Client: The target is a helix-turn-helix domain protein from Clostridia.

Target sequence: MERKKLIKLRGERSQTAVASELGISQQFLSYIERGERSPNIKLMKEFERYYETPMEELFPDIFITTNTTICGYKDGTVGDKTEMA

Starting minibinder sequence: DRRMIILEYAKRNIPEMRRLKLEVKRLKKQQEQQPSQELREELAVSEEMASDENIRDAEEEVEELAQ

A model of the two together, with the target as the first chain:
């Protein structure tokens, strides 16, 4: 799944230009934007700083999935039932 | 909360990077046998993500957040 907020915020800038500012390769940025790879916390902080946007908005897939794991949705493999509270 | 979610993700990300580091060995052999541009890009990204430096940084982040 694409991380649409990242792509939207990059806008007209090239992946090469933004990747250079973040200190990563263009290929890695491309994989991150497509959801094929996920950054470590240090890199997520660089994205947050660069786009001036909280990492929860930039990487909603990471934060939603990780929060589900913390809440203990071991029976929720169906993926449709998220309401526990 | 946000901090607890970040900590849990960081803990999971480390073994994923270590798995990727092992997978890089397999992918390098595959690239030598049947070179492709797509595989070359995957190798470069996988090596970048799973570098020793990035793994060390991630381990330090977990230690800091856990305290």
């Amino acid at each position: 799944m694409e991380r649409k907020k990242l792509i939207k915020l990059r806008g007209e800038r090239s992946q090469t230009a933004v990747a250079s500012e973040l200190g990563i390769s263009q290929q890695f940025l491309s994989y991150i934007e497509r959801g094929e790879r996920s950054p470590n916390i240090k890199l997520m902080k660089e994205f947050e700083r660069y786009y001036e946007t909280p990492m929860e908005e930039l990487f909603p897939d990471i934060f939603i999935t990780t929060n589900t794991t913390i809440c203990g949705y071991k029976d929720g493999t169906v993926g449709d039932k998220t309401e526990m509270a | 909360d946000r901090r607890m979610i970040i900590l849990e993700y960081a803990k999971r990300n480390i073994p994923e990077m270590r798995r990727l580091k092992l997978e890089v060995k397999r992918l390098k052999k595959q690239q030598e046998q049947q070179p492709s541009q797509e595989l070359r890009e995957e190798l470069a990204v996988s090596e970048e993500m799973a570098s020793d430096e990035n793994i060390r940084d991630a381990e330090e982040e977990v230690e800091e957040l856990a305290q």

Consultant: Every structure and every effect on binding we discuss is predicted by computation, not measured.

Client: What does the binder mutation N13Q do in the first trial?

Consultant: Predicted affinity rises, so this variant becomes the parent, the best design so far and the base for further mutations. In helix 1, N13 grazes target S38, P39 and N40, while Q13 grazes S38 and P39. Glutamine gives the amide more reach toward this loop, but such faint contacts don't explain the gain.

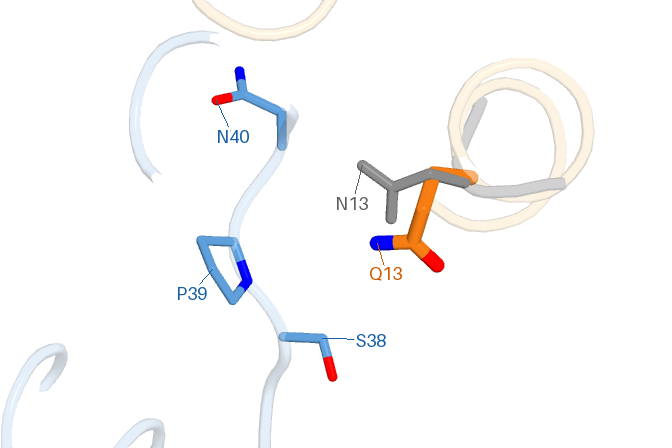
N13Q, with the old side chain in gray, the new one in orange, and target S38, P39 and N40 in blue. These views use one predicted model apiece and draw its polar contacts as dashes; the discussion ignores those that don't recur across predictions.

Client: What about E63R with E64I?

Consultant: The pair raises predicted affinity, and both join the parent. Neither helix 3 position keeps contact with the target, before or after, though binder R12 now rests against target T69. Any benefit is presumably indirect, perhaps from reduced negative charge.

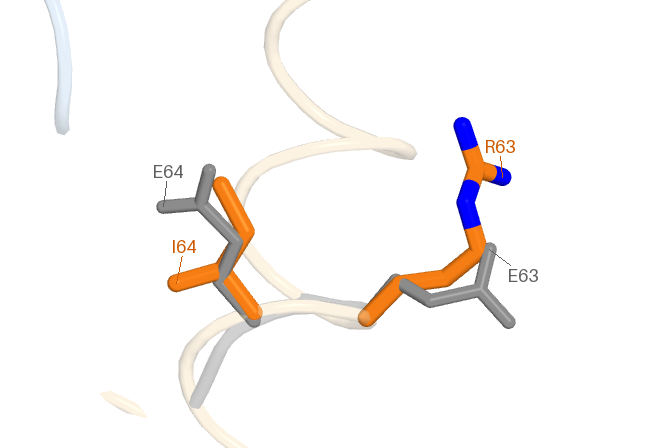
E63R and E64I, with no target residue near enough to draw.

Client: How do I6L and E48L fare together?

Consultant: Predicted affinity falls sharply, and the parent stays. In helix 1, L6 sits against target I41, M55 and F63, as I6 does. In helix 2, L48 gives up glutamate's hydrogen bonds to target S25 and its contact with F28. Binder S46 also loses its hydrogen bond to target R37. Those losses may contribute, but neither mutation is isolated.

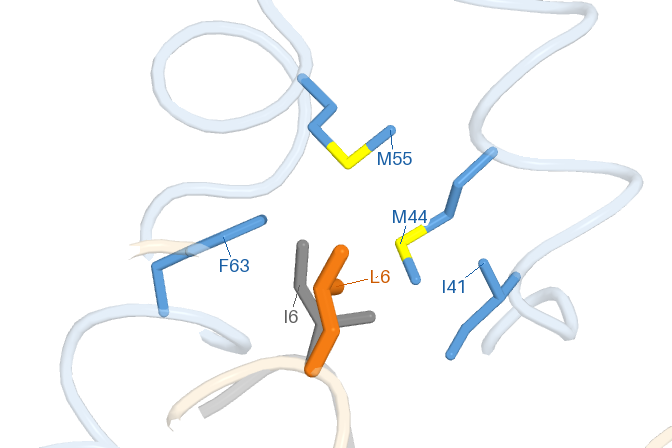
I6L beside target I41, M44, M55 and F63.

Client: And I6L with D57N?

Consultant: Predicted affinity is about level, so neither is kept. L6 again occupies the same hydrophobic patch. In helix 3, N57 still lies against target K42 but lacks the charge for aspartate's salt bridge. Leucine seems tolerated at position 6, which points toward E48L in the previous trial's fall.

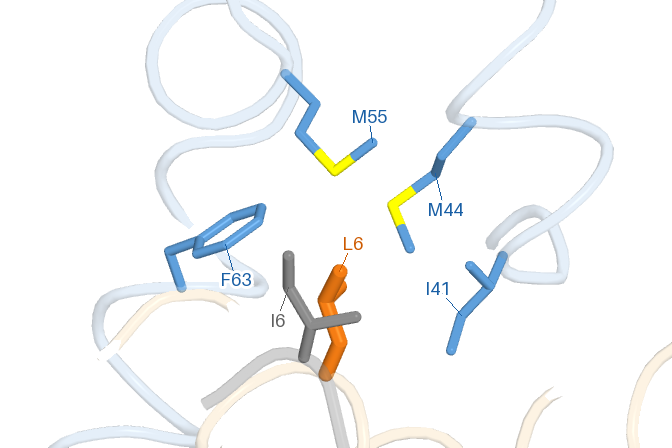
I6L among target I41, M44, M55 and F63.

Client: What happens with E61M alone?

Consultant: There is little change in predicted affinity, and the parent stands. This helix 3 position keeps its contact with target I41 and trades a salt bridge to K45 for packing against K42. Methionine's flexible, nonpolar chain may make up for the lost charge pair.

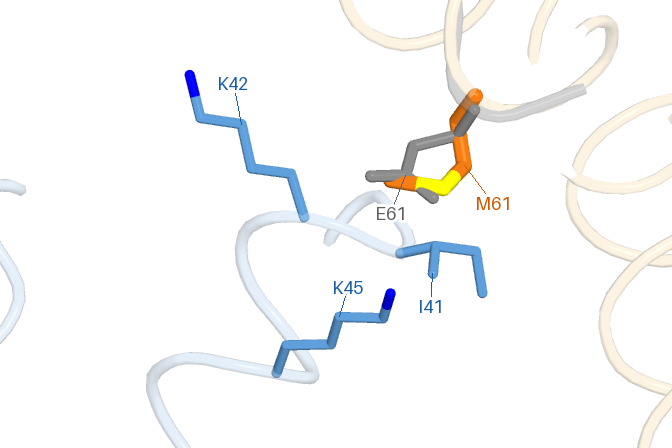
E61M with target I41, K42 and K45.

Client: What comes of I5L plus R12Y?

Consultant: Predicted affinity falls, so both helix 1 mutations are dropped. I5 nestles against target F63, T66 and N67, whereas L5 only brushes F63. Y12 loses arginine's contact with target T69, and binder E8 comes away from target T66 and I70. This stretch of helix seems to fit less closely, though either mutation could be responsible.

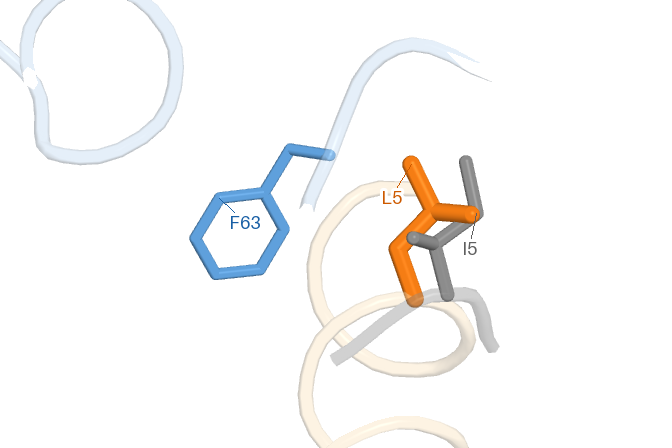
I5L near target F63, with the old binder laid onto the new pose.

Client: And Q13V with E41M?

Consultant: A large fall in predicted affinity leaves the parent in place. In the current parent, Q13 hydrogen bonds to the backbone of target S38 and P39. Valine's side chain cannot, and instead leans on target S38 and I62. In helix 2, position 41 goes from skimming target Y31 to lying against Q27. Binder I5 and I6 also change contacts, so helix 1 may be seated less well, but the cause isn't isolated.

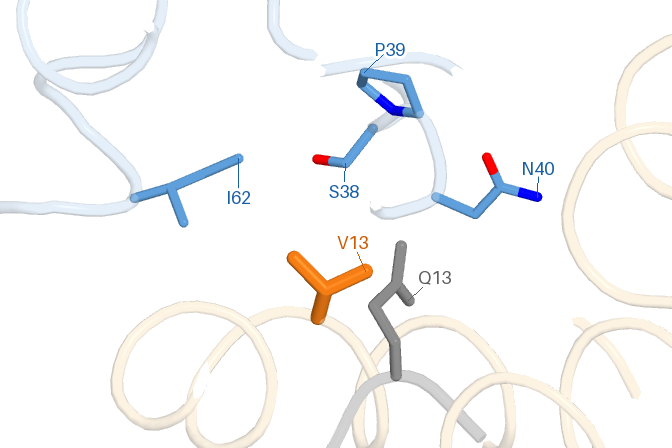
Q13V alongside target S38, P39, N40 and I62.

Client: How does Q13F with E48V compare?

Consultant: Predicted affinity holds about steady, and neither is adopted. F13 replaces the backbone hydrogen bonds with packing against target P39 and N40, while V48 loses hold of target S25 and F28. The pose shifts, and binder D57 parts from target K42. The aromatic ring may compensate, but the contacts don't clearly explain why these losses cost so little.

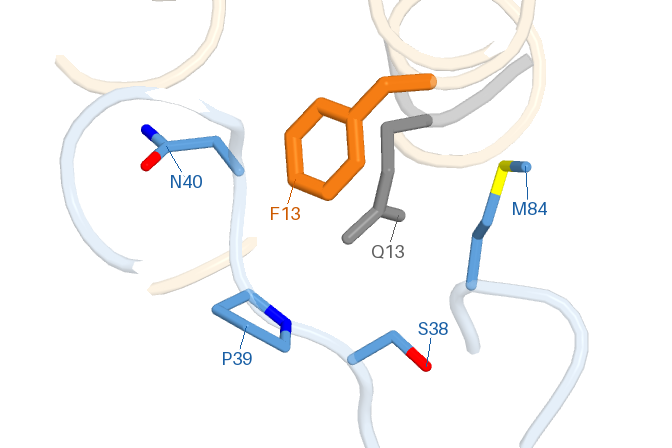
Q13F with target S38, P39, N40 and M84.

Client: What does S46Y do?

Consultant: It lowers predicted affinity steeply, so serine stays. Both residues hydrogen bond from helix 2 to target R37, and tyrosine adds packing against it. Over in helix 1, however, E8 loses target T66 and R12 loses target T69. The bulky ring plausibly disturbs how the whole binder sits, outweighing its local gain.

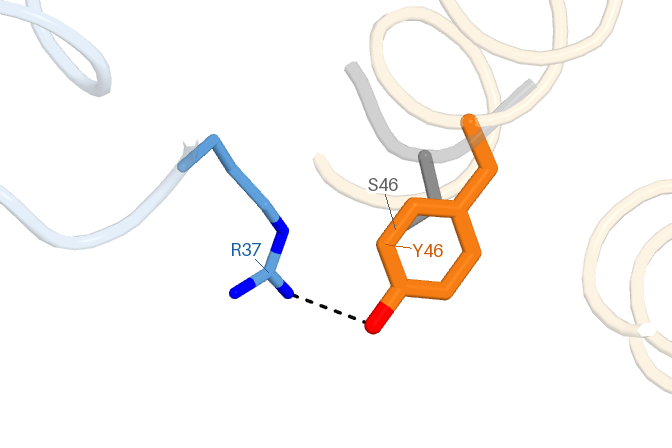
S46Y next to target R37.

Client: What about D1S together with I6L?

Consultant: Predicted affinity rises, and both enter the parent. Position 1, at the binder's N-terminus, has no lasting target contact either way, and L6 retains target I41, M55 and F63. Binder Q13 gains contact with target N40, while binder Y9 loses target I41. Both shifts also accompany I6L with D57N, so they don't explain the rise. Serine may help indirectly, but D1S isn't tested alone.

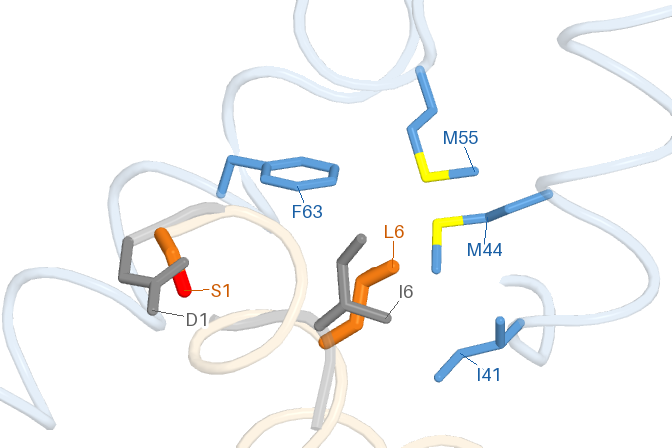
I6L and D1S, with target I41, M44, M55 and F63.

Client: How does the trial of Y9L and N54L go?

Consultant: Predicted affinity falls a long way, and the parent is retained. In helix 1, L9 keeps target M44 and I62 and adds I41, but has no hydroxyl for tyrosine's hydrogen bond to the P39 backbone. In helix 3, position 54 goes from a backbone hydrogen bond with target N40 to a glancing contact. Binder Q13 and S46 lose hydrogen bonds too. Extra hydrophobic contact apparently cannot replace this polar network.

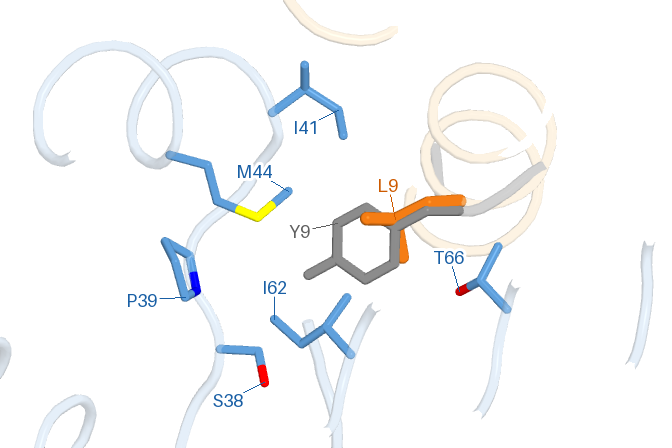
Y9L amid target S38, P39, I41, M44, I62 and T66.

Client: And V45A with E48A?

Consultant: Predicted affinity hardly moves, so the parent carries on. A45 keeps target Y31 but loses Q27 and F28, and A48 keeps target F28 without the hydrogen bonds to S25. New contacts, from binder L20 to target R37 and binder E42 to target Y31, may offset the trimming of helix 2. The bonds to S25 look dispensable here.

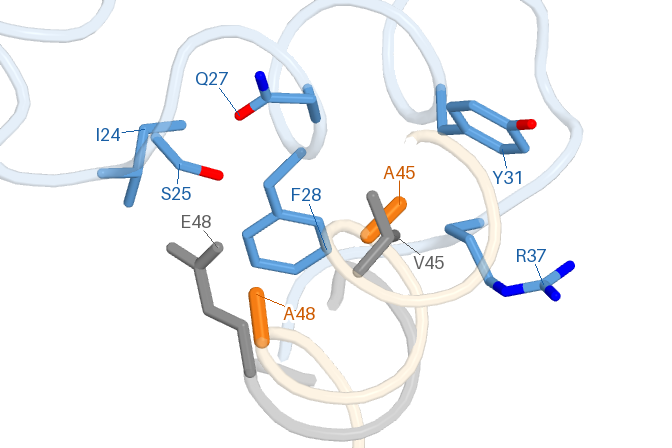
V45A and E48A facing target I24, S25, Q27, F28, Y31 and R37.

Client: What is the effect of E42K plus A58T?

Consultant: They leave predicted affinity much the same and aren't carried forward. The charge reversal in helix 2 removes a salt bridge to target R37, leaving lysine only light contact with it and Y31. In helix 3, either residue at 58 just grazes target N40, and binder N54 loses its hydrogen bond there. Neither lost interaction seems essential.

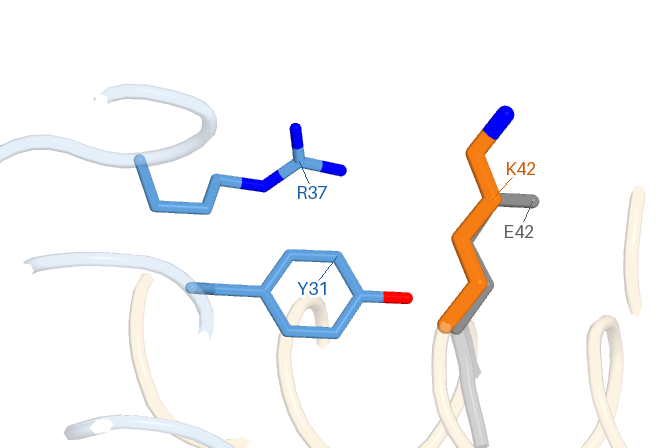
E42K near target Y31 and R37.

Client: How about E48D and E61I?

Consultant: With these, predicted affinity falls, and both are set aside. The shorter D48 makes no hydrogen bond to target S25 and scarcely reaches F28. I61 keeps target I41 but forfeits the salt bridge to K45. Other variants tolerate similar losses, so it may matter more that binder Q13 and S46 also lose their hydrogen bonds to the target loop from R37 to P39.

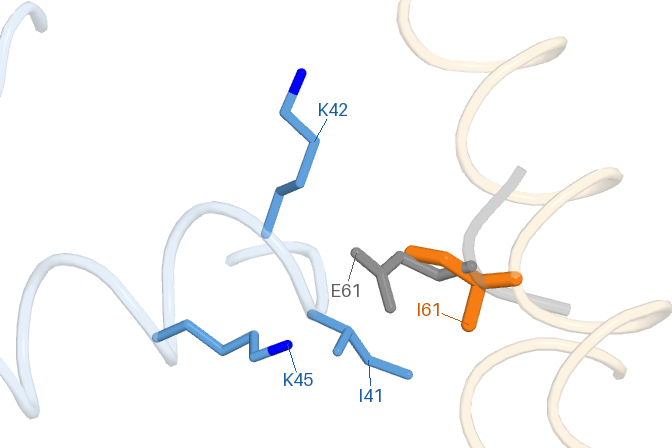
E61I beside target I41, K42 and K45.

Client: What follows from E48G with L65F?

Consultant: Predicted affinity drops heavily, and the parent is unchanged. G48 loses target S25 and F28, and F65 in helix 3 lacks even leucine's faint contact with target I41. Binder R12, Q13 and N54 also shed hydrogen bonds. Glycine may destabilize helix 2, though its effect can't be separated from that of L65F.

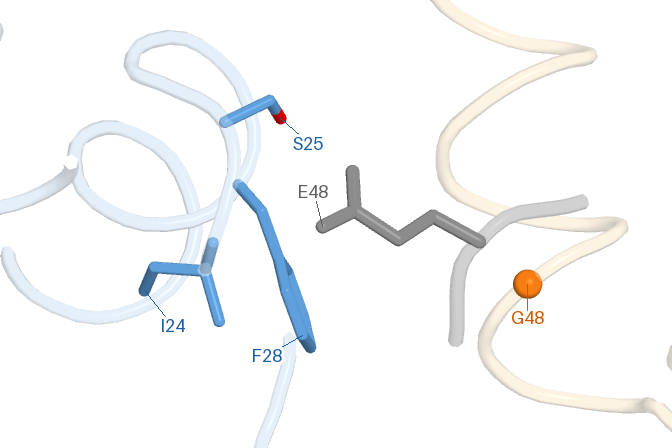
E48G with target I24, S25 and F28.

Client: And I5W with Y9S?

Consultant: The result is a steep fall in predicted affinity, so neither stays. W5 preserves isoleucine's contacts with target F63, T66 and N67. The small S9 loses the hydrogen bond to target P39 and the packing against M44 and I62, merely skimming I62 and T66. That suggests the missing tyrosine matters, although tryptophan's bulk could contribute.

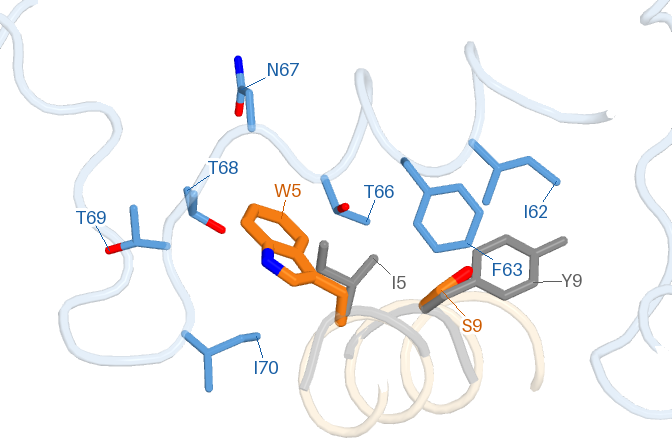
I5W and Y9S with target I62, F63, T66, N67, T68, T69 and I70.

Client: What does N54S do?

Consultant: Predicted affinity is essentially unchanged, and the parent keeps asparagine. The hydrogen bond to target N40 comes from the binder's backbone, so serine can preserve it. Binder R12 loses its hydrogen bond to target T69 at no evident cost.

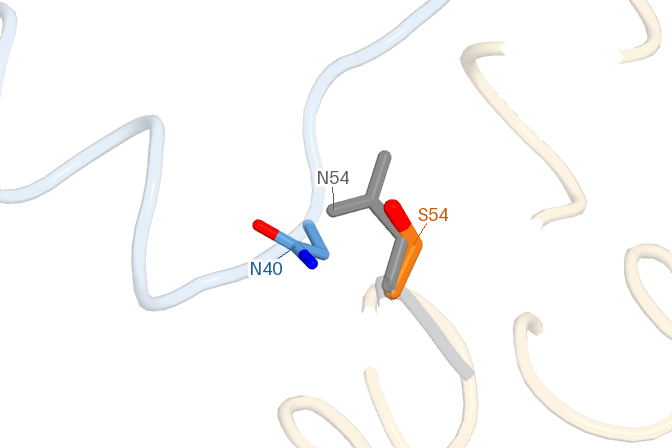
N54S next to target N40.

Client: Which design is best overall?

Consultant: The one carrying D1S, I6L, N13Q, E63R and E64I. Its predicted affinity is far above the starting design's, and its interface is modelled with confidence.

Final sequence: SRRMILLEYAKRQIPEMRRLKLEVKRLKKQQEQQPSQELREELAVSEEMASDENIRDAEEEVRILAQ

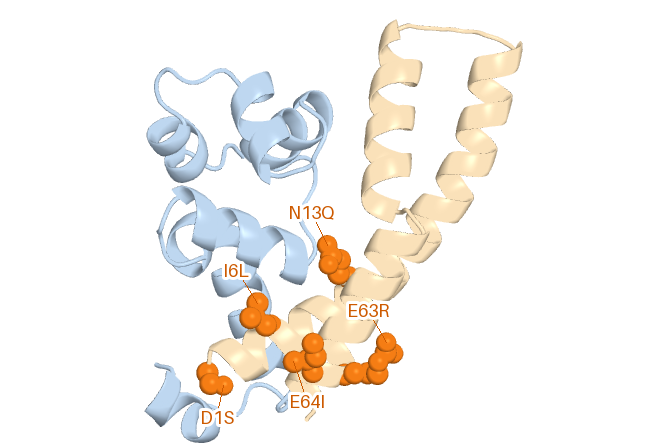
The final complex, with the target in pale blue, the binder in pale orange, and side chains that differ from the start as orange spheres.

Client: So what does this target want from a binder?

Consultant: The predictions favor a hydrophobic face on helix 1, with isoleucine at 5 and leucine or isoleucine at 6, covering the target surface around I41, M55, F63 and T66. They favor tyrosine at 9, which combines packing against target M44 and I62 with a hydrogen bond to P39, and glutamine at 13 to reach the same loop's backbone. Alongside, binder R2 pairs with target E48 and E56, though no trial changes it.

On helix 2, they favor a small polar residue at 46, facing target R37, while binder V45 and M49 cover target F28. The salt bridges from binder E42, D57 and E61 each look replaceable. Binder E48 depends on context: variants with alanine or valine hold level in predicted affinity, while those with leucine, aspartate or glycine fall, always alongside another mutation.

The clearest thing to avoid is a bulky ring at binder position 46. Paired mutations also argue, less directly, against replacing Y9, and against leucine at 5, valine at 13 or glycine at 48.